Designing a minibinder against an RNA 2',3'-cyclic phosphodiesterase

The target is RNA 2',3'-cyclic phosphodiesterase from Peptostreptococcaceae.

Target sequence: MRLFIGIYPPKEIIEYIYNIEEYLISKGIIGNYTKKENIHLTLKFLGETEEYKLSDIKKILNNYKKLNIHLKIDKISYFKRNNQAILWIGLSGDIEKLTTNVINLNDDLLKLGFQKETKKFKPHITIARKVKLDNLSLRIINNIQMKGLNFKINEINLIKSTLTKKGPIYETLY

Starting binder: QEELSEEEQLEKYLQDLIESGDEEADEILAVFKAFVKALPDAEAKAKIRKNYNFEGDEEEFEIYFRLAKRYAGLQ

All structures and binding outcomes here are computed, not measured.

What's the predicted outcome of swapping the binder's tyrosine 13 to aspartate? A large reduction in binding. Tyr13, in helix 1, rests against the target's Phe79 and Ile86, and with aspartate no reliable bound arrangement emerges. A small, charged group probably cannot replace a ring on this greasy surface. The starting design remains the current lead.

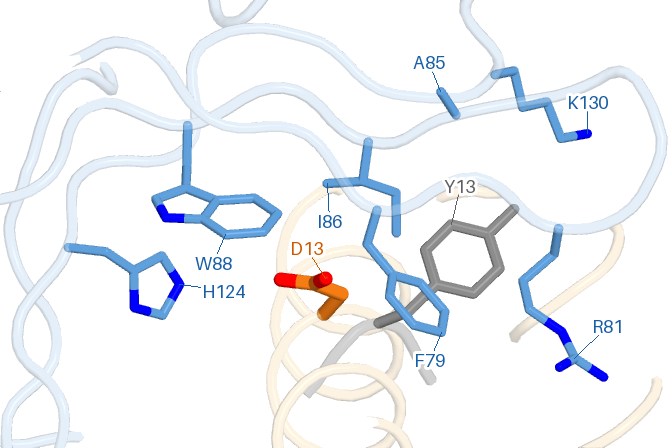
Tyrosine 13 to aspartate near target Phe79 and Ile86, with the old side chain gray, the new one orange and target residues blue. Here and below, any dashes link polar atoms that lie close in one sampled model; the text counts only contacts that most of the models share.

Does changing the binder's glutamate 3 to valine make the modelled association less stable? No, stability is about the same. This loop residue grazes the target's Lys120 and Lys122, and valine grazes only Lys122, so little seems to depend on it. Glu3 stays.

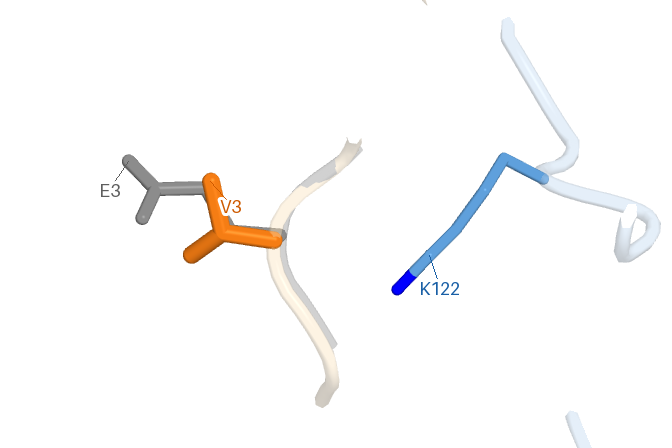
Glutamate 3 to valine beside target Lys122.

True or false: swapping leucine 14 to isoleucine would cost the binder some predicted binding. False; it gains binding. Neither side chain at this helix 1 position steadily touches the target, and binder Glu60 stops packing against target Arg81, so the contacts do not explain the gain. This candidate becomes the current lead.

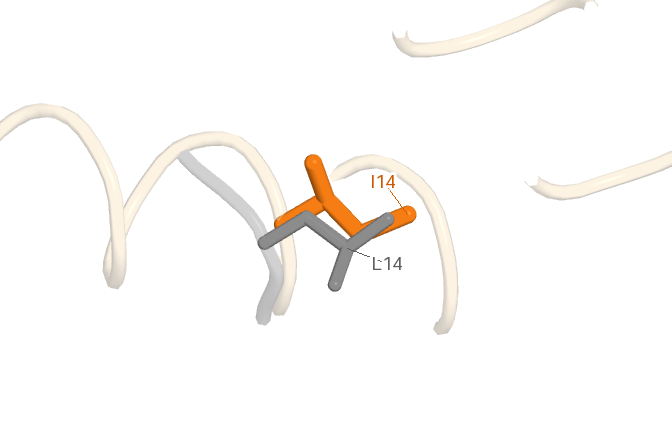
Leucine 14 to isoleucine, with no target residue close enough to draw.

Consider the binder's aspartate 16 to methionine. Does it raise, lower or preserve predicted binding? It lowers it. From helix 1, Asp16 packs against the target's Ile86, Thr126 and Arg129, with a hydrogen bond to Thr126 and a salt bridge to Arg129. Methionine lies against Ile86, Trp88 and His124 but makes neither bond. Binder Asp22 picks up a bridge to Arg129, apparently without making up the loss. Asp16 stays.

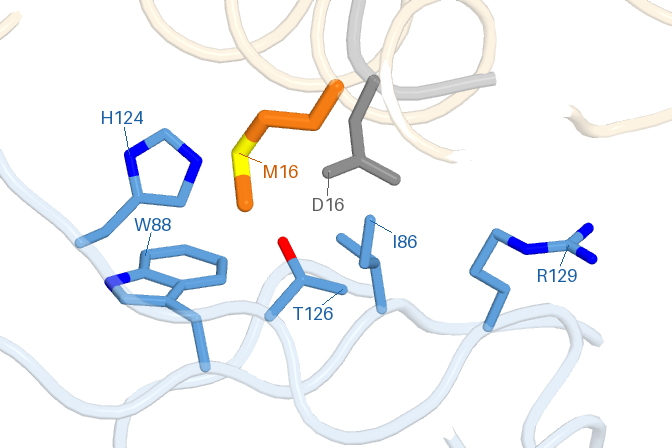
Aspartate 16 to methionine among target Ile86, Trp88, His124, Thr126 and Arg129.

How would you characterise the predicted effect of the binder's lysine 12 to methionine? Greatly improved binding. In the current lead, this helix 1 lysine packs against the target's His124, while methionine engages both His124 and Trp88. A flexible, uncharged chain probably suits these rings better. A close approach of like charges, binder Arg66 and target Lys119, also disappears. Met12 joins the current lead.

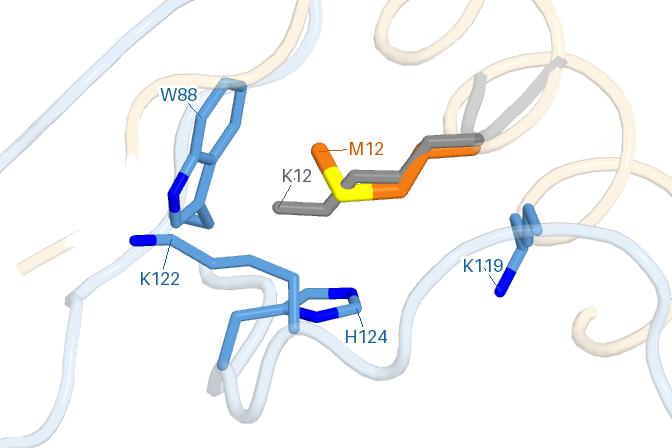
Lysine 12 to methionine near target Trp88 and His124.

What's the predicted outcome of the binder's serine 20 to glycine? No meaningful shift. Ser20, in helix 1, packs against and hydrogen-bonds to the target's Arg129, whereas glycine only brushes Arg2, Arg129 and Pro168. Binder Asp16 gains a backbone hydrogen bond to Arg129, perhaps offsetting that loss and the loss of binder Asp26's salt bridge to Arg2. The current lead is unchanged.

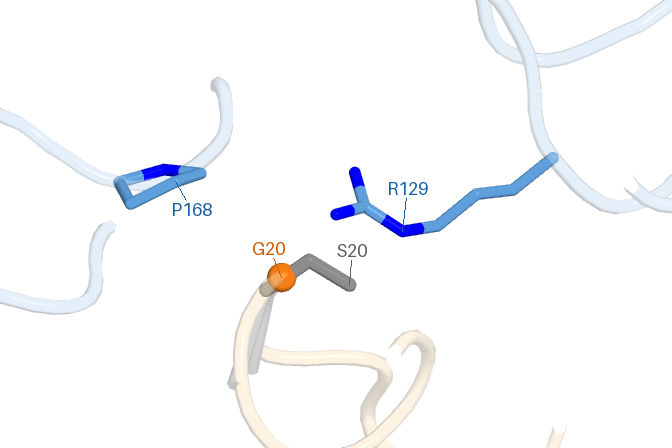
Serine 20 to glycine near target Arg129 and Pro168.

Do the binder's glutamate 8 to lysine and glutamate 19 to aspartate, made together in helix 1, make the modelled association less stable? Yes, much less stable. Position 8 still skims the target's Lys120, and position 19 still meets Phe45. Elsewhere, binder Ser20 loses its hydrogen bond to Arg129, and binder Arg70 loses its packing on Glu117 and its bond to Thr118. A positive charge near Lys120 or a shorter reach at 19 could be responsible, but the two cannot be separated. Neither is kept.

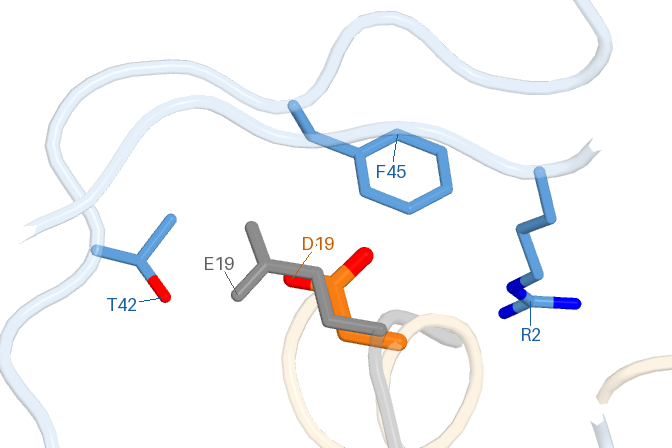
Glutamate 19 to aspartate near target Arg2, Thr42 and Phe45.

True or false: combining serine 20 to glycine with aspartate 26 to asparagine would cost the binder some predicted binding. False; binding improves. Glycine again gives up the serine's bond to target Arg129, while binder Asp16 gains a backbone bond there. In helix 2, Asn26 replaces a salt bridge to target Arg2 with a hydrogen bond. The binder's Ile18 and Tyr71 also gain packing on the target's Phe45 and Leu46, respectively. Since glycine alone made little difference, the gain likely comes from asparagine or the pairing. Both enter the current lead.

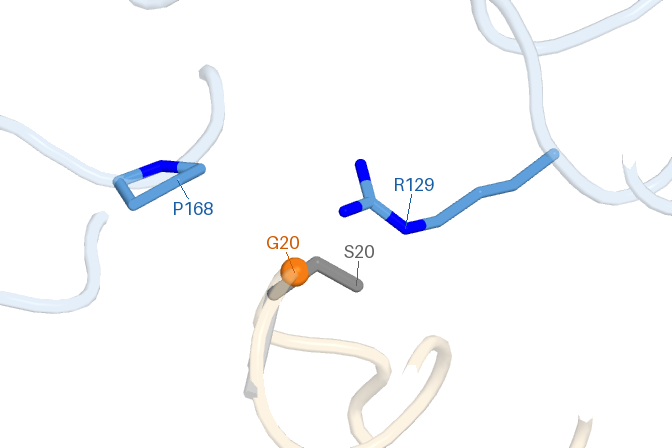
Serine 20 to glycine beside target Arg129 and Pro168.

Consider the binder's glutamate 19 to tyrosine. Does it raise, lower or preserve predicted binding? It lowers it sharply. Glu19 now hydrogen-bonds to the target's Thr42 and packs against Phe45. Tyrosine touches more, including Arg2, Leu3, Phe4 and Ser161, and bonds to the backbones of Leu3 and Gly47. Yet the Thr42 bond goes, and binder Tyr13 and Ile18 lose contact with target Ala85 and Phe45, respectively. Fitting the ring may displace helix 1. Glu19 stays.

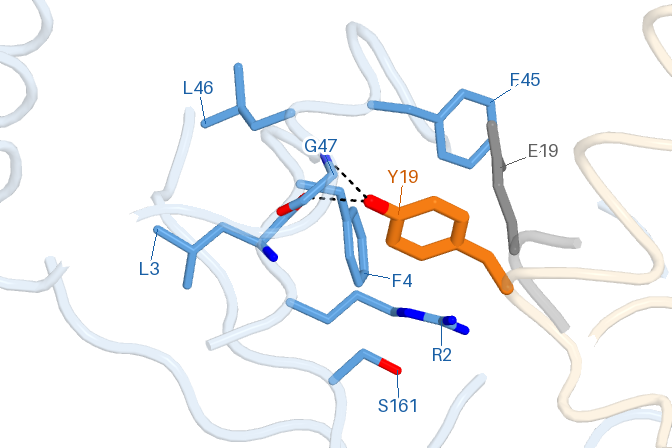
Glutamate 19 to tyrosine among target Arg2, Leu3, Phe4, Phe45, Gly47 and Ser161.

How would you characterise the predicted effect of the binder's glutamine 1 to glutamate with tyrosine 71 to tryptophan? Impaired binding. The terminal glutamine lightly touches the target around Asp74 and Leu91, while glutamate makes no lasting contact. In helix 4, Tyr71 covers the target's Phe45 and Leu46, but tryptophan holds only Phe45. Binder Ile18 also leaves Phe45, and Glu19 loses its bond to Thr42. The larger ring may crowd this patch, though neither swap is tested alone. Both are dropped.

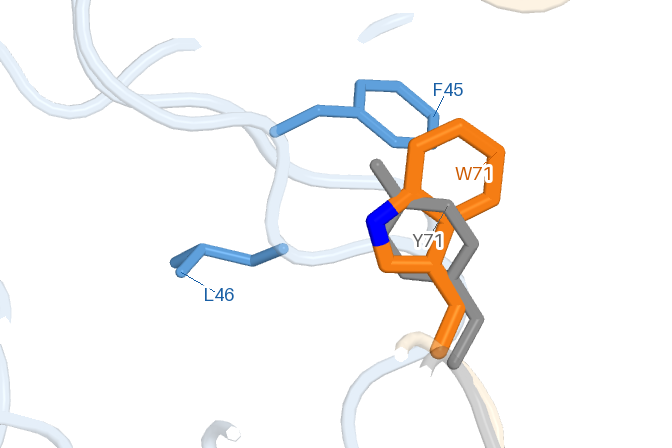
Tyrosine 71 to tryptophan near target Phe45 and Leu46.

What's the predicted outcome of the binder's aspartate 16 to tryptophan? A large reduction in binding. The ring spreads over the target's Phe79, Ile86, Trp88, Lys122 and His124, but all of the aspartate's bonds to Thr126 and Arg129 vanish, and binder Met12 loses contact with His124. As with methionine, hydrophobic contact seems a poor substitute for a well-placed carboxylate. Asp16 stays.

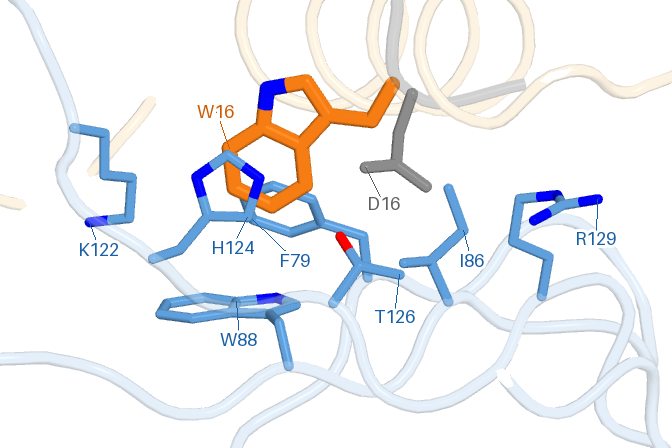
Aspartate 16 to tryptophan near target Phe79, Ile86, Trp88, His124, Thr126 and Arg129.

Does the binder's glycine 20 to leucine make the modelled association less stable? Yes, stability falls. Where glycine skims the target's Arg129 and Pro168, leucine presses against Thr126 and Arg129. Binder Asp16 loses its packing on Thr126 and both its salt bridge and backbone bond to Arg129. With serine and glycine both tolerated, leucine probably takes up room that Asp16 needs. Gly20 stays.

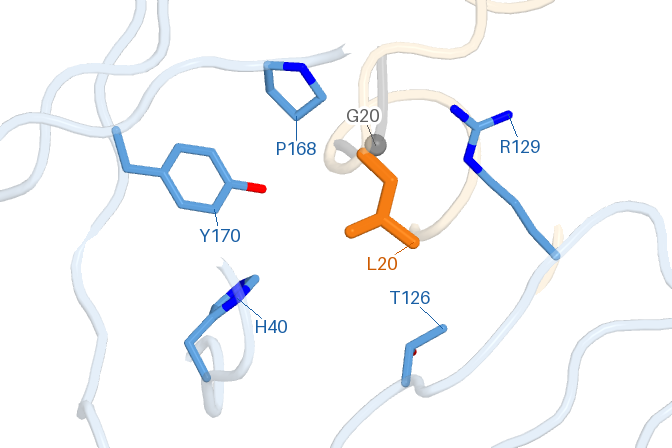
Glycine 20 to leucine near target Thr126, Arg129 and Pro168.

True or false: glycine 21 to alanine with arginine 70 to lysine would cost the binder some predicted binding. True, binding weakens. In the loop after helix 1, alanine turns a glancing contact into packing on the target's Leu163, Gly167 and Pro168. In helix 4, lysine keeps the arginine's contact with target Gln115 and salt bridge to Glu117, but loses its packing on Glu117 and hydrogen bond to Thr118. Arginine's broader tip may fit better, or alanine may strain the loop; this candidate cannot distinguish them. Neither is kept.

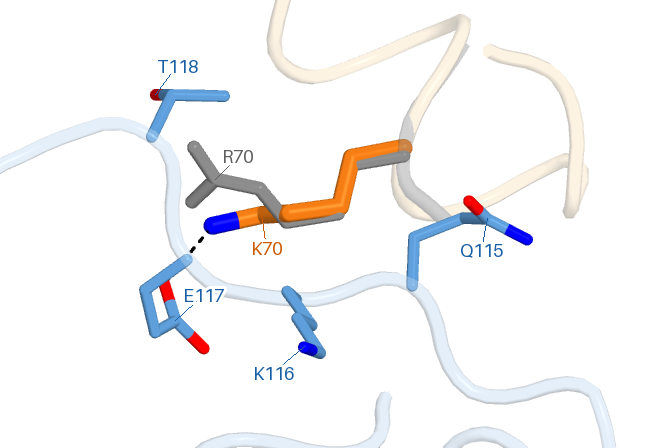
Arginine 70 to lysine near target Gln115, Glu117 and Thr118.

Consider the binder's glutamine 15 to tryptophan. Does it raise, lower or preserve predicted binding? It lowers it greatly. This helix 1 glutamine hardly reaches the target's Phe45, and tryptophan packs against it. However, binder Ile18 loses that same partner, and Asp16 loses its packing on Thr126 and salt bridge to Arg129. The added bulk seems to unseat its neighbours. Gln15 stays.

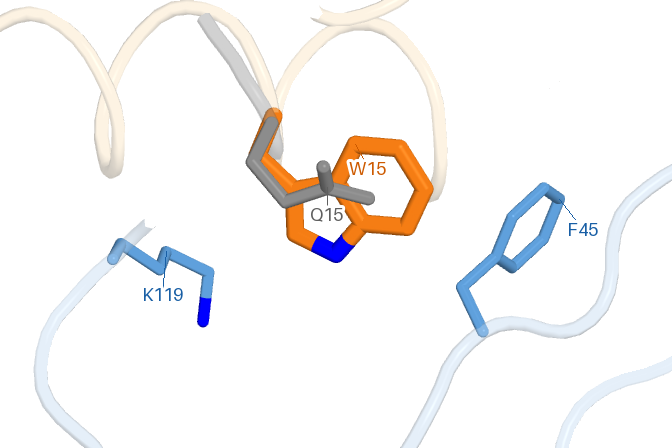
Glutamine 15 to tryptophan near target Phe45 and Lys119.

How would you characterise the predicted effect of the binder's aspartate 57 to proline? Essentially unchanged binding. This loop aspartate forms a salt bridge with the target's Arg81, which proline only brushes. Binder Glu60 gains a bridge to Arg81 and may compensate. The swap is not carried forward.

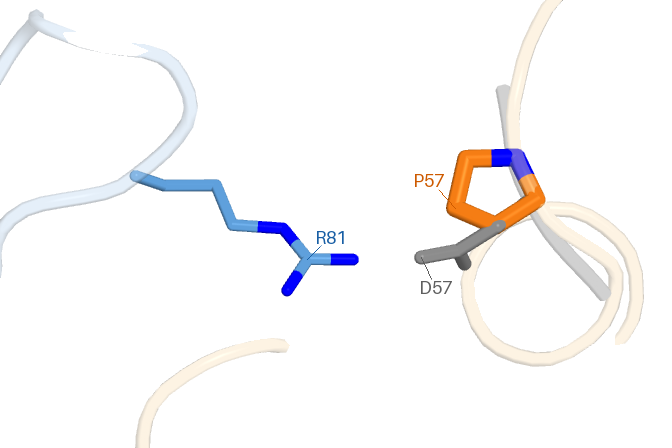
Aspartate 57 to proline beside target Arg81.

The best design overall carries lysine 12 to methionine, leucine 14 to isoleucine, serine 20 to glycine and aspartate 26 to asparagine. It is predicted to bind far better than the starting design, with a confidently modelled interface.

Final binder: QEELSEEEQLEMYIQDLIEGGDEEANEILAVFKAFVKALPDAEAKAKIRKNYNFEGDEEEFEIYFRLAKRYAGLQ

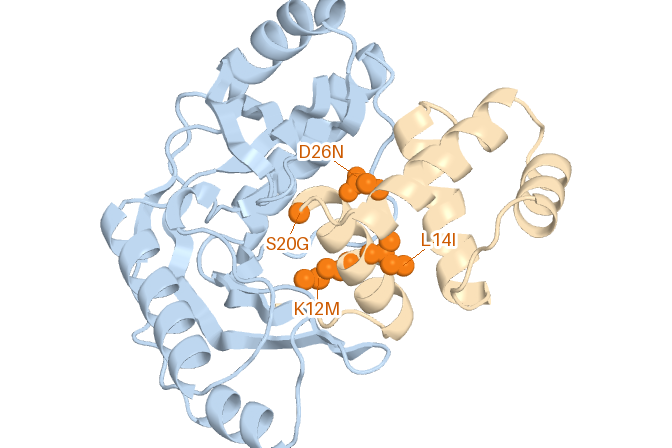
The final complex, with the target pale blue, the binder pale orange and side chains that differ from the start as orange spheres.

The predictions favor an interface carried by the binder's helix 1. They favor aromatic Tyr13 on the target's Phe79 and Ile86, uncharged Met12 on Trp88 and His124, and the short carboxylate of Asp16 bonded to Thr126 and Arg129. Binder Glu19 suits target Thr42 and Phase45's neighbourhood, position 20 does best small, and isoleucine is preferred at 14 for reasons the contacts leave open. Evidence from paired swaps more tentatively supports binder Asn26 at target Arg2, Arg70 at Glu117 and Thr118, and Tyr71 on Phe45 and Leu46. Binder positions 3 and 57 each tolerate the swap tried. The predictions disfavor aspartate at 13, hydrophobic replacements at 16, and bulk at 15, 19 or 20, where new contacts come at the expense of existing ones.